Side-chain replacements in a minibinder against an Aha1-like domain

The binder covered a largely nonpolar surface of its target, an Activator of Hsp90 ATPase homologue 1/2-like C-terminal domain-containing protein. The surface comprised a helical face with small residues in its middle and charged ones toward one end, together with neighboring strands and loops bearing aromatic side chains.

Target sequence: MIQPGIIRLSQFVSQSPEKVWQALTDPKIHAKWWAAGDVRAVVGHRFTLDMGPWGQQPCEVIAVEPERLLSYSFAPGTLDTTITWRLEPENSGTRLHLEHSGFDLDSPLGKTAFEGMGAGWPKVLERISSAIASSVAG

Starting binder, 69 residues: GLGELQQELADHVALMEKKRKHYTKIAQESGSKKERKDAIIMLITLFFIRTEVAGDILDAKAAVRRAMQ

Here is the predicted structure of the unmutated complex.
């Protein structure tokens, strides 16, 4: 059938898994690299990711393994996808895995969303290291 | 030179703002549920795209600056 609509990226971050986990789960740090929102590592927690004038997107946490896995639904009813973060210790830092899944590749708009977000995610991820550094210094 | 790269960034920002306004209007005002949903998907997509293109422009400016030293 059709290839699943899954964006998969990984990036080495020269920070411990604990620090990278804080970037994903502490709203003050999270806002520095991606979007504002009351992210919390609690299954069932609902929150909104605020993309400013581009809109707000509802999310709900569906899986948590502290310092190892965080997964939440993203934009149910519209984009209707899932974002999954996985952390693995690597050298003296962290291998951060992103999986953004559930894109509708049967539709032209779904393909556009898949391609656009696939192109944009690397630039978002690059900001994580500096967001951690600025929060520790503060 | 740097002036052209600065203008290219400004043009990109202006284009993204025009598209944002366009799809925001559809998301708020269209009588079609499908059109409103599609516009929201486009707004999310454009949010990601604007970050990618702006980053590329800034990388190019940094490379030009290094070459001029």
């Amino acid at each position: 059938m059709i290839q699943p609509g899954i964006i998969r990226l990984s990036q080495f971050v020269s920070q411990s898994p604990e620090k990278v986990w804080q970037a994903l789960t502490d709203p003050k740090i999270h806002a520095k690299w991606w979007a504002a929102g009351d992210v919390r590592a609690v299954v069932g927690h609902r929150f909104t990711l605020d993309m400013g004038p581009w809109g707000q997107q509802p999310c709900e946490v569906i899986a948590v393994e502290p310092e190892r896995l965080l997964s939440y639904s993203f934009a149910p009813g519209t984009l209707d996808t899932t974002i999954t973060w996985r952390l693995e210790p690597e050298n003296s830092g962290t291998r951060l895995h992103l999986e953004h899944s559930g894109f509708d590749l049967d539709s032209p708009l779904g393909k556009t969303a898949f391609e656009g977000m696939g192109a944009g995610w690397p630039k978002v991820l690059e900001r994580i290291s500096s967001a951690i550094a600025s929060s520790v210094a503060g | 030179g740097l002036g052209e790269l600065q203008q290219e960034l400004a043009d990109h920002v202006a284009l993204m703002e025009k598209k944002r306004k366009h799809y925001t209007k559809i998301a708020q005002e269209s009588g079609s549920k499908k059109e409103r949903k599609d516009a929201i998907i486009m707004l999310i997509t454009l949010f990601f795209i604007r970050t990618e293109v702006a980053g590329d422009i800034l990388d190019a400016k940094a490379a030009v600056r290094r070459a001029m030293q």

Binder helix 2 lay along the target's helical face from L109 to K123, while binder helix 1 reached target P53 and W54. Each round made one or more replacements in the reference, meaning the best design up to that point. All structures and effects on binding were computed, and none was tested by experiment.

1. Our calculations indicated that R20→E, in binder helix 1, strongly disfavored complex formation. The arginine had rested against target P53 and W54, whereas the glutamate found no lasting partner. Binder M16 and L46 also lost target W54, and binder I44 lost target L79. The long arginine side chain, well suited to lying against an aromatic ring, may have steadied this side of the interface. The starting design remained the reference.

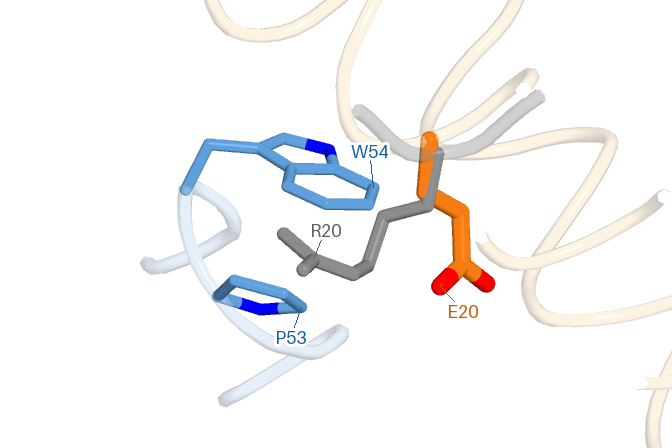
R20→E near target P53 and W54, with the old side chain in gray, the new one in orange and target residues in blue. Throughout, dashed lines are the polar contacts of just the one model drawn; only those that persist from model to model count as bonds in the text.

2. After T45→W, in binder helix 2, the modeled interface was plausibly less stable. Threonine had sat against target T112 and A113. Tryptophan kept T112, hydrogen-bonded to its backbone and exchanged A113 for G116. Elsewhere, binder R20 gained a hydrogen bond to the target P53 backbone, but binder M16 and L46 left target W54. The bulky ring perhaps shifted the binder at a cost the new bonds could not repay. T45 was kept.

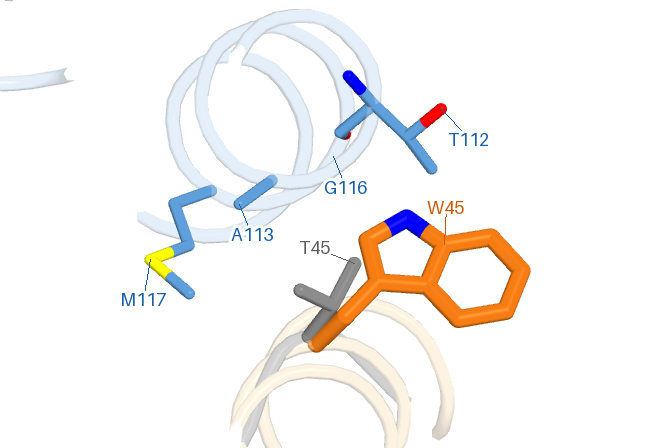
T45→W beside target T112, A113, G116 and M117.

3. In the models, T51→E in helix 2 rendered the binder stickier toward the target. Threonine had only grazed target K123 and V124, while glutamate lay against V124 and formed a salt bridge with target R127. Binder F48 also reached V124, although binder L43 lost target W54 and binder E52 lost target G120. Greater reach and a complementary charge probably accounted for the gain. This variant became the reference.

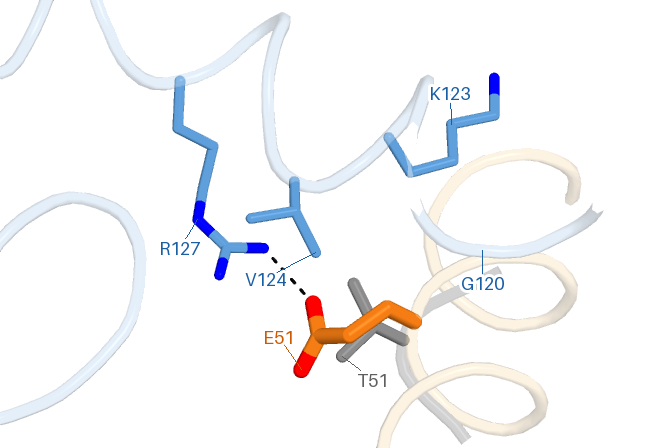
T51→E beside target G120, K123, V124 and R127.

4. For the variant with T45→H and E52→Q, both in helix 2, predicted affinity fell relative to the reference. Histidine retained target T112 and A113 and added a hydrogen bond to the T112 backbone. Glutamine touched target A119, as glutamate had. These contacts did not explain the decline, and neither replacement could be blamed separately. Both were dropped.

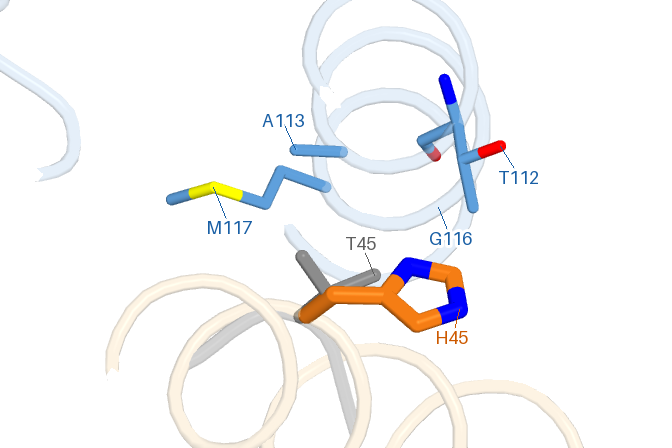
T45→H with target T112, A113, G116 and M117.

5. The F48→R change in helix 2 seemed to hurt predicted binding badly. Phenylalanine had nestled among target W34, M117, G120, W121 and V124, and with arginine the binder could not be placed reliably. A charged group was probably a poor match for this nonpolar pocket, where it would have to shed water without gaining an opposite charge. The reference retained F48.

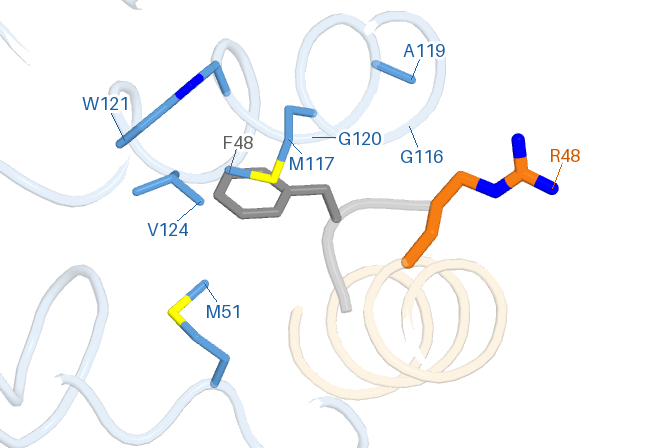
F48→R among target residues including M117, G120, W121 and V124.

6. Our calculations indicated that T45→N with F47→L, both in helix 2, greatly disfavored complex formation. In the reference, threonine met target T112 and A113, and phenylalanine met target W34, M51 and W54. The variant gave no dependable arrangement from which to read new contacts. Losing an aromatic ring beside the tryptophans could have mattered, as could introducing asparagine, a polar residue that forms helices poorly. The pair was discarded with its effects unseparated.

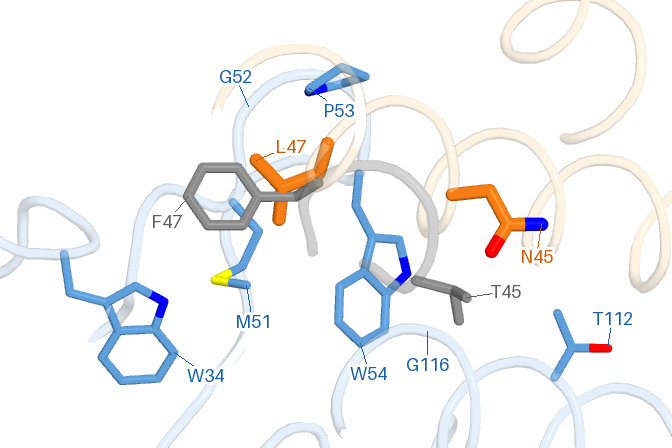
F47→L and T45→N with target residues including W34, M51, W54, T112 and G116.

7. With M42→F in helix 2, the computed interface was plausibly less stable. Methionine had leaned on target L109, but phenylalanine only brushed L109 and T112, and binder F48 lost target V124. Both side chains were hydrophobic, so the difference likely lay in shape, with a flexible chain settling where a rigid ring could not. M42 stayed.

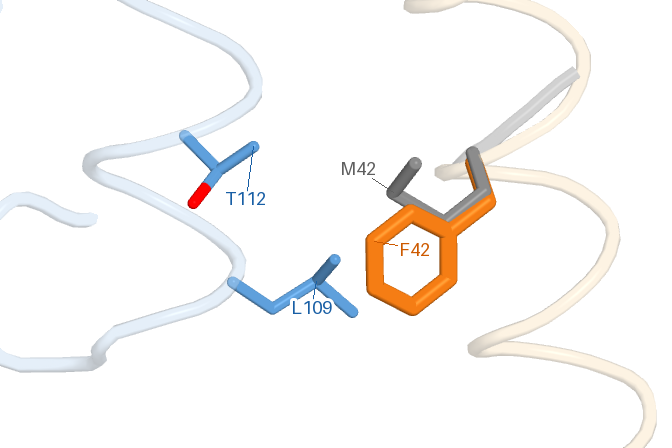
M42→F next to target L109 and T112.

8. L46→V, in helix 2, left the modeled binder about as sticky toward the target as before. Valine touched target W54 just as leucine had, suggesting that a shorter nonpolar side chain was enough here. With no clear advantage, the replacement was not carried forward.

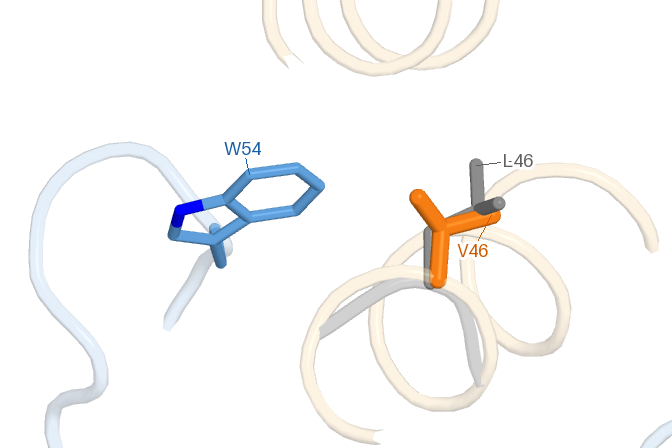
L46→V next to target W54.

9. For the F47→Y variant, predicted affinity stayed roughly level. Tyrosine preserved the contacts of phenylalanine with target W34, M51 and W54, although binder F48 slipped away from target V124. The site apparently accepted an added hydroxyl with the aromatic ring still in place. The reference kept F47.

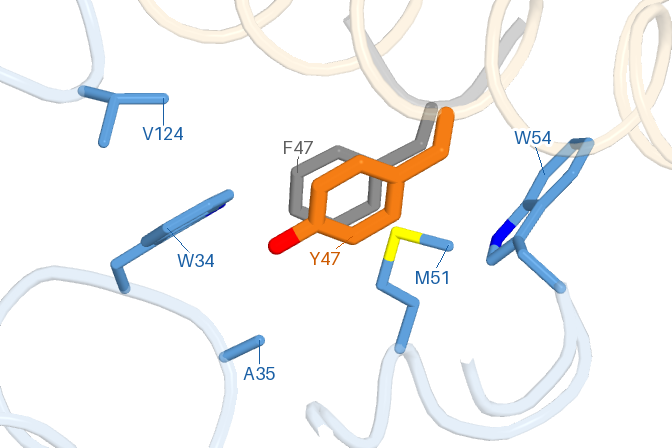
F47→Y among target W34, A35, M51, W54 and V124.

10. Together, T45→H and I49→N in helix 2 seemed to hurt computed binding severely. Histidine held target T112 but lost A113, and asparagine gave up the contact that isoleucine had made with target G116. Binder L43 gained target W54 and binder E52 gained target K123, while binder F48 lost target V124. Glycine leaves a helix surface open for a nonpolar side chain to cover, a role that asparagine probably filled poorly. Neither replacement was tried alone, however, so their shares stayed uncertain. Neither was kept.

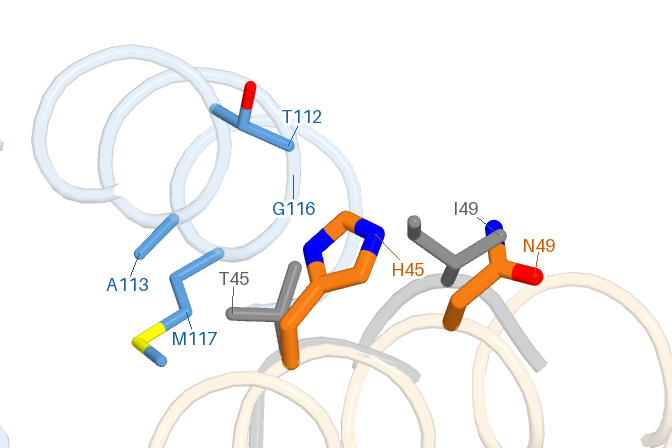
T45→H and I49→N along target T112, A113, G116 and M117.

11. Our calculations indicated that R20→F in helix 1 with F48→I in helix 2 heavily disfavored complex formation. Arginine had covered target P53 and W54, and F48 had occupied the pocket around target M117 and W121. The variant's position on the target was too uncertain to assign contacts. Isoleucine may have been too small and branched to stand in for the ring, but losing R20 could also have been responsible. The reference was unchanged.

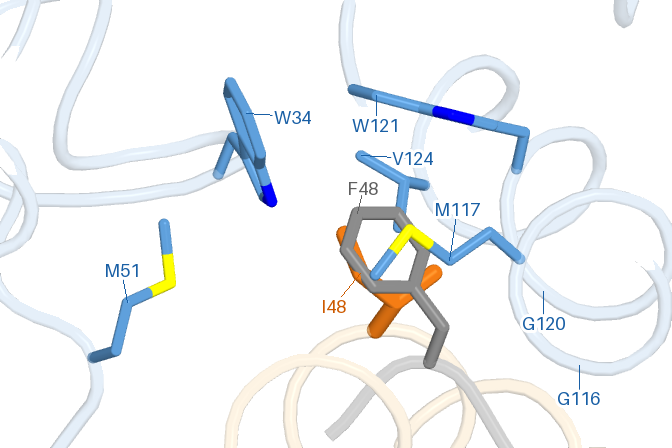
F48→I among target residues including W34, M117, G120, W121 and V124.

12. After L46→E and R50→A in helix 2, the modeled interface was plausibly as stable as before. Both original residues had lain against target W54; alanine still did, while glutamate scarcely reached it. Binder R20 gained a hydrogen bond to the target P53 backbone, and binder M42 and L43 picked up target T112 and W54, respectively. Binder M16 lost W54, and binder F48 lost target V124. Gains and losses may have canceled, and the pair was not adopted.

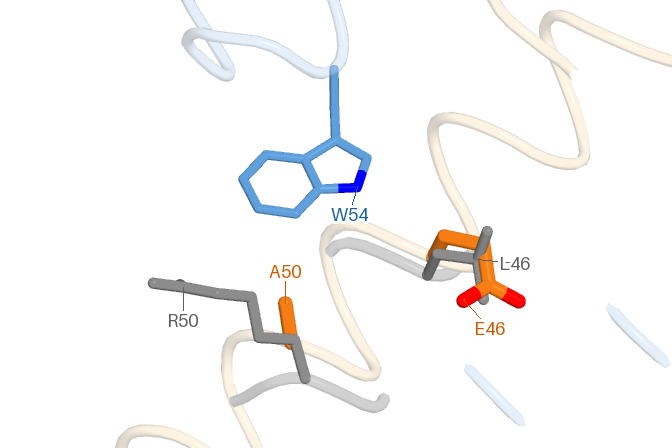
R50→A and L46→E around target W54.

13. The K37→T change, early in helix 2, seemed to do little to predicted binding. Threonine met target T78 as lysine had, so this contact apparently needed neither a long side chain nor a positive charge. K37 remained in the reference.

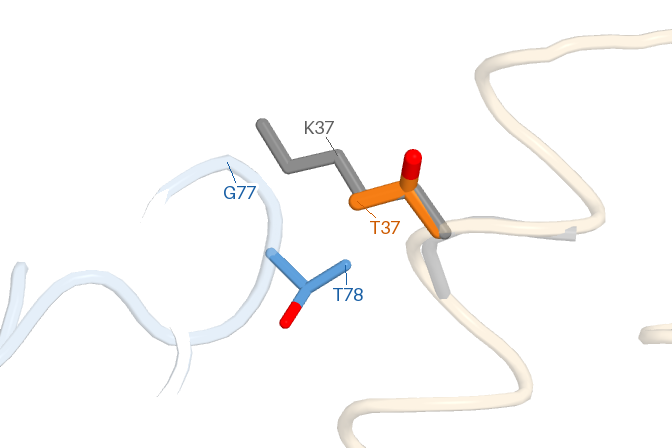
K37→T beside target G77 and T78.

14. In the calculations, L46→R rendered the binder far less sticky toward the target. Leucine had rested on target W54, and no trustworthy bound structure emerged with arginine. Because valine had been tolerated, as had glutamate alongside R50→A, the loss of leucine alone was an unlikely cause. A long cation one helical turn from binder R50 may have brought crowding or repulsion. The replacement was set aside.

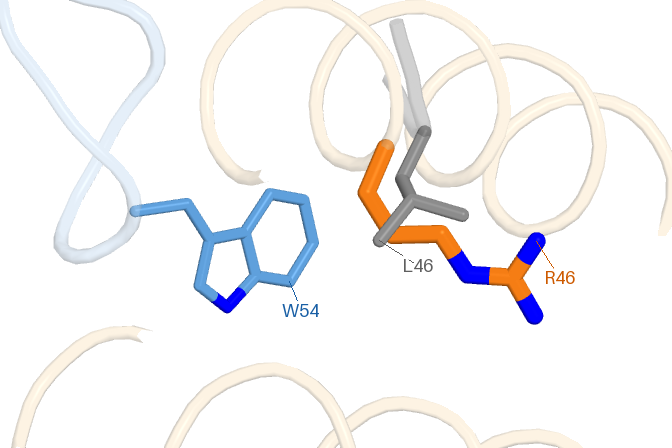
L46→R beside target W54.

15. For the E52→K variant, predicted affinity rose above that of the reference. Lysine touched target A119 just as glutamate had, so the contacts offered no explanation. One possibility was that reversing the charge eased repulsion with binder E51 and D56 on the same helix. The variant, carrying E51 and K52, became the reference.

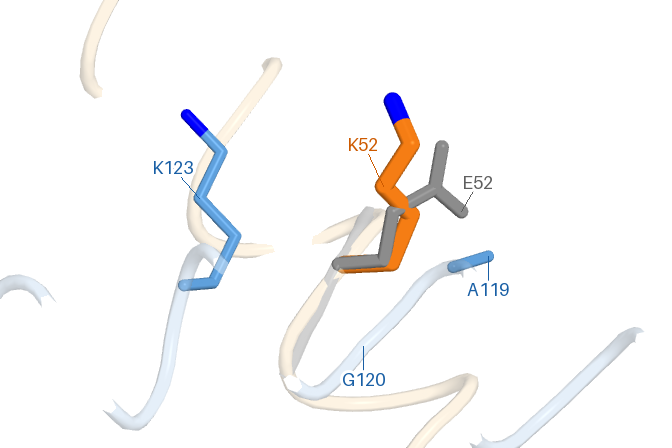
E52→K near target A119, G120 and K123.

16. Our calculations indicated that E51→D disfavored complex formation. Aspartate maintained the salt bridge with target R127 but no longer lay against target V124. The extra methylene of glutamate therefore appeared to supply useful packing in addition to positioning the charge. E51 was retained.

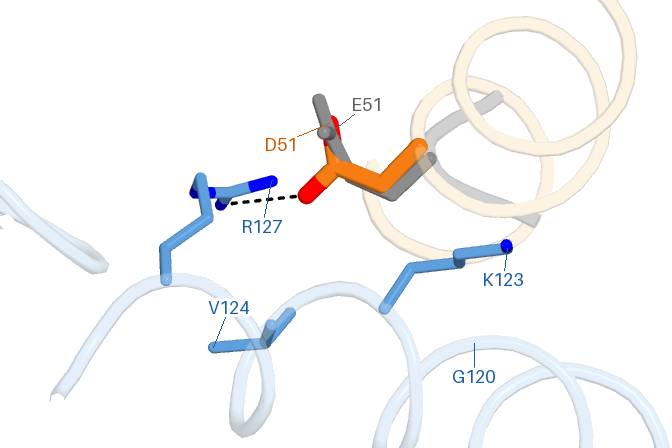
E51→D near target G120, K123, V124 and R127.

17. After R50→H and K61→Q, both in helix 2, the computed interface was plausibly more stable. Histidine only skimmed target W54, on which arginine had rested, and neither lysine nor glutamine at binder position 61 had a persistent target partner. The contacts did not account for the improvement. Both replacements reduced positive charge, which may have helped, but neither could be credited alone. Both were carried forward.

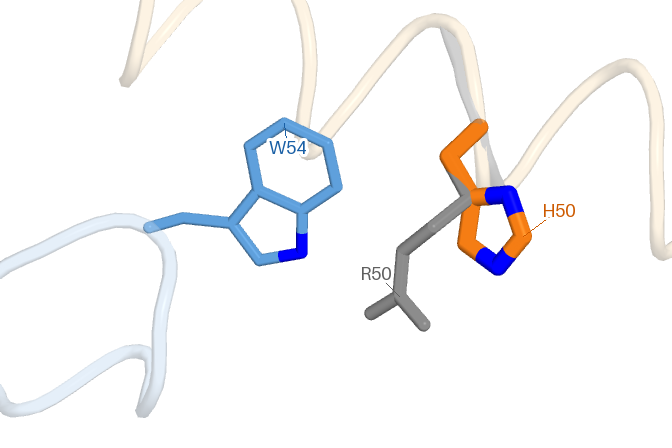
R50→H next to target W54.

The best design was that of round 17, which combined R50→H, T51→E, E52→K and K61→Q. It ranked far above the start in predicted binding, and its interface was modeled with confidence.

Final sequence: GLGELQQELADHVALMEKKRKHYTKIAQESGSKKERKDAIIMLITLFFIHEKVAGDILDAQAAVRRAMQ

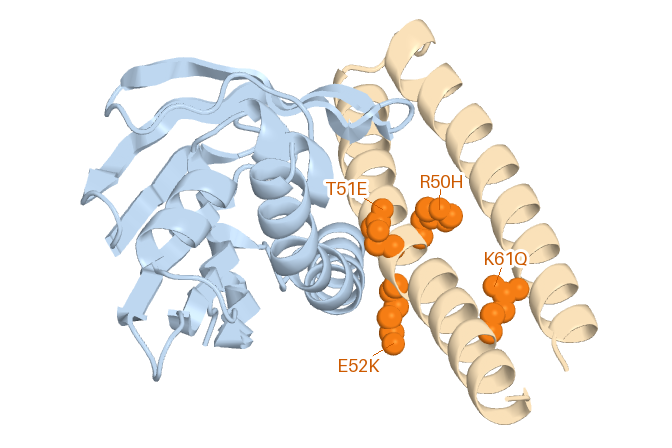
The whole final complex, with the target in pale blue, the binder in pale orange and side chains that differ from the start as orange spheres.

Overall, the predictions favored a nonpolar face on binder helix 2, with F48 in the pocket around target M117 and W121, and phenylalanine or tyrosine at position 47 against target W34, M51 and W54. Binder I41 and I44 extended this face but were never varied. Around it, the models preferred arginine at 20 over target P53 and W54, flexible methionine at 42 against target L109, and compact threonine at 45 against target T112 and A113. Support for isoleucine at 49, over target G116, came only from a paired replacement. At the charged end, they favored glutamate at 51, long enough to meet both target V124 and R127, and lysine at 52. Binder H50 and Q61 were favored as a pair, while threonine at 37 and valine at 46 made little difference.

The predictions argued against arginine at binder positions 46 or 48, glutamate at 20, phenylalanine at 42 and a shortened acid at 51. Every variant with a larger residue at 45 also fared worse, even when it gained a hydrogen bond, although only tryptophan was tried there alone.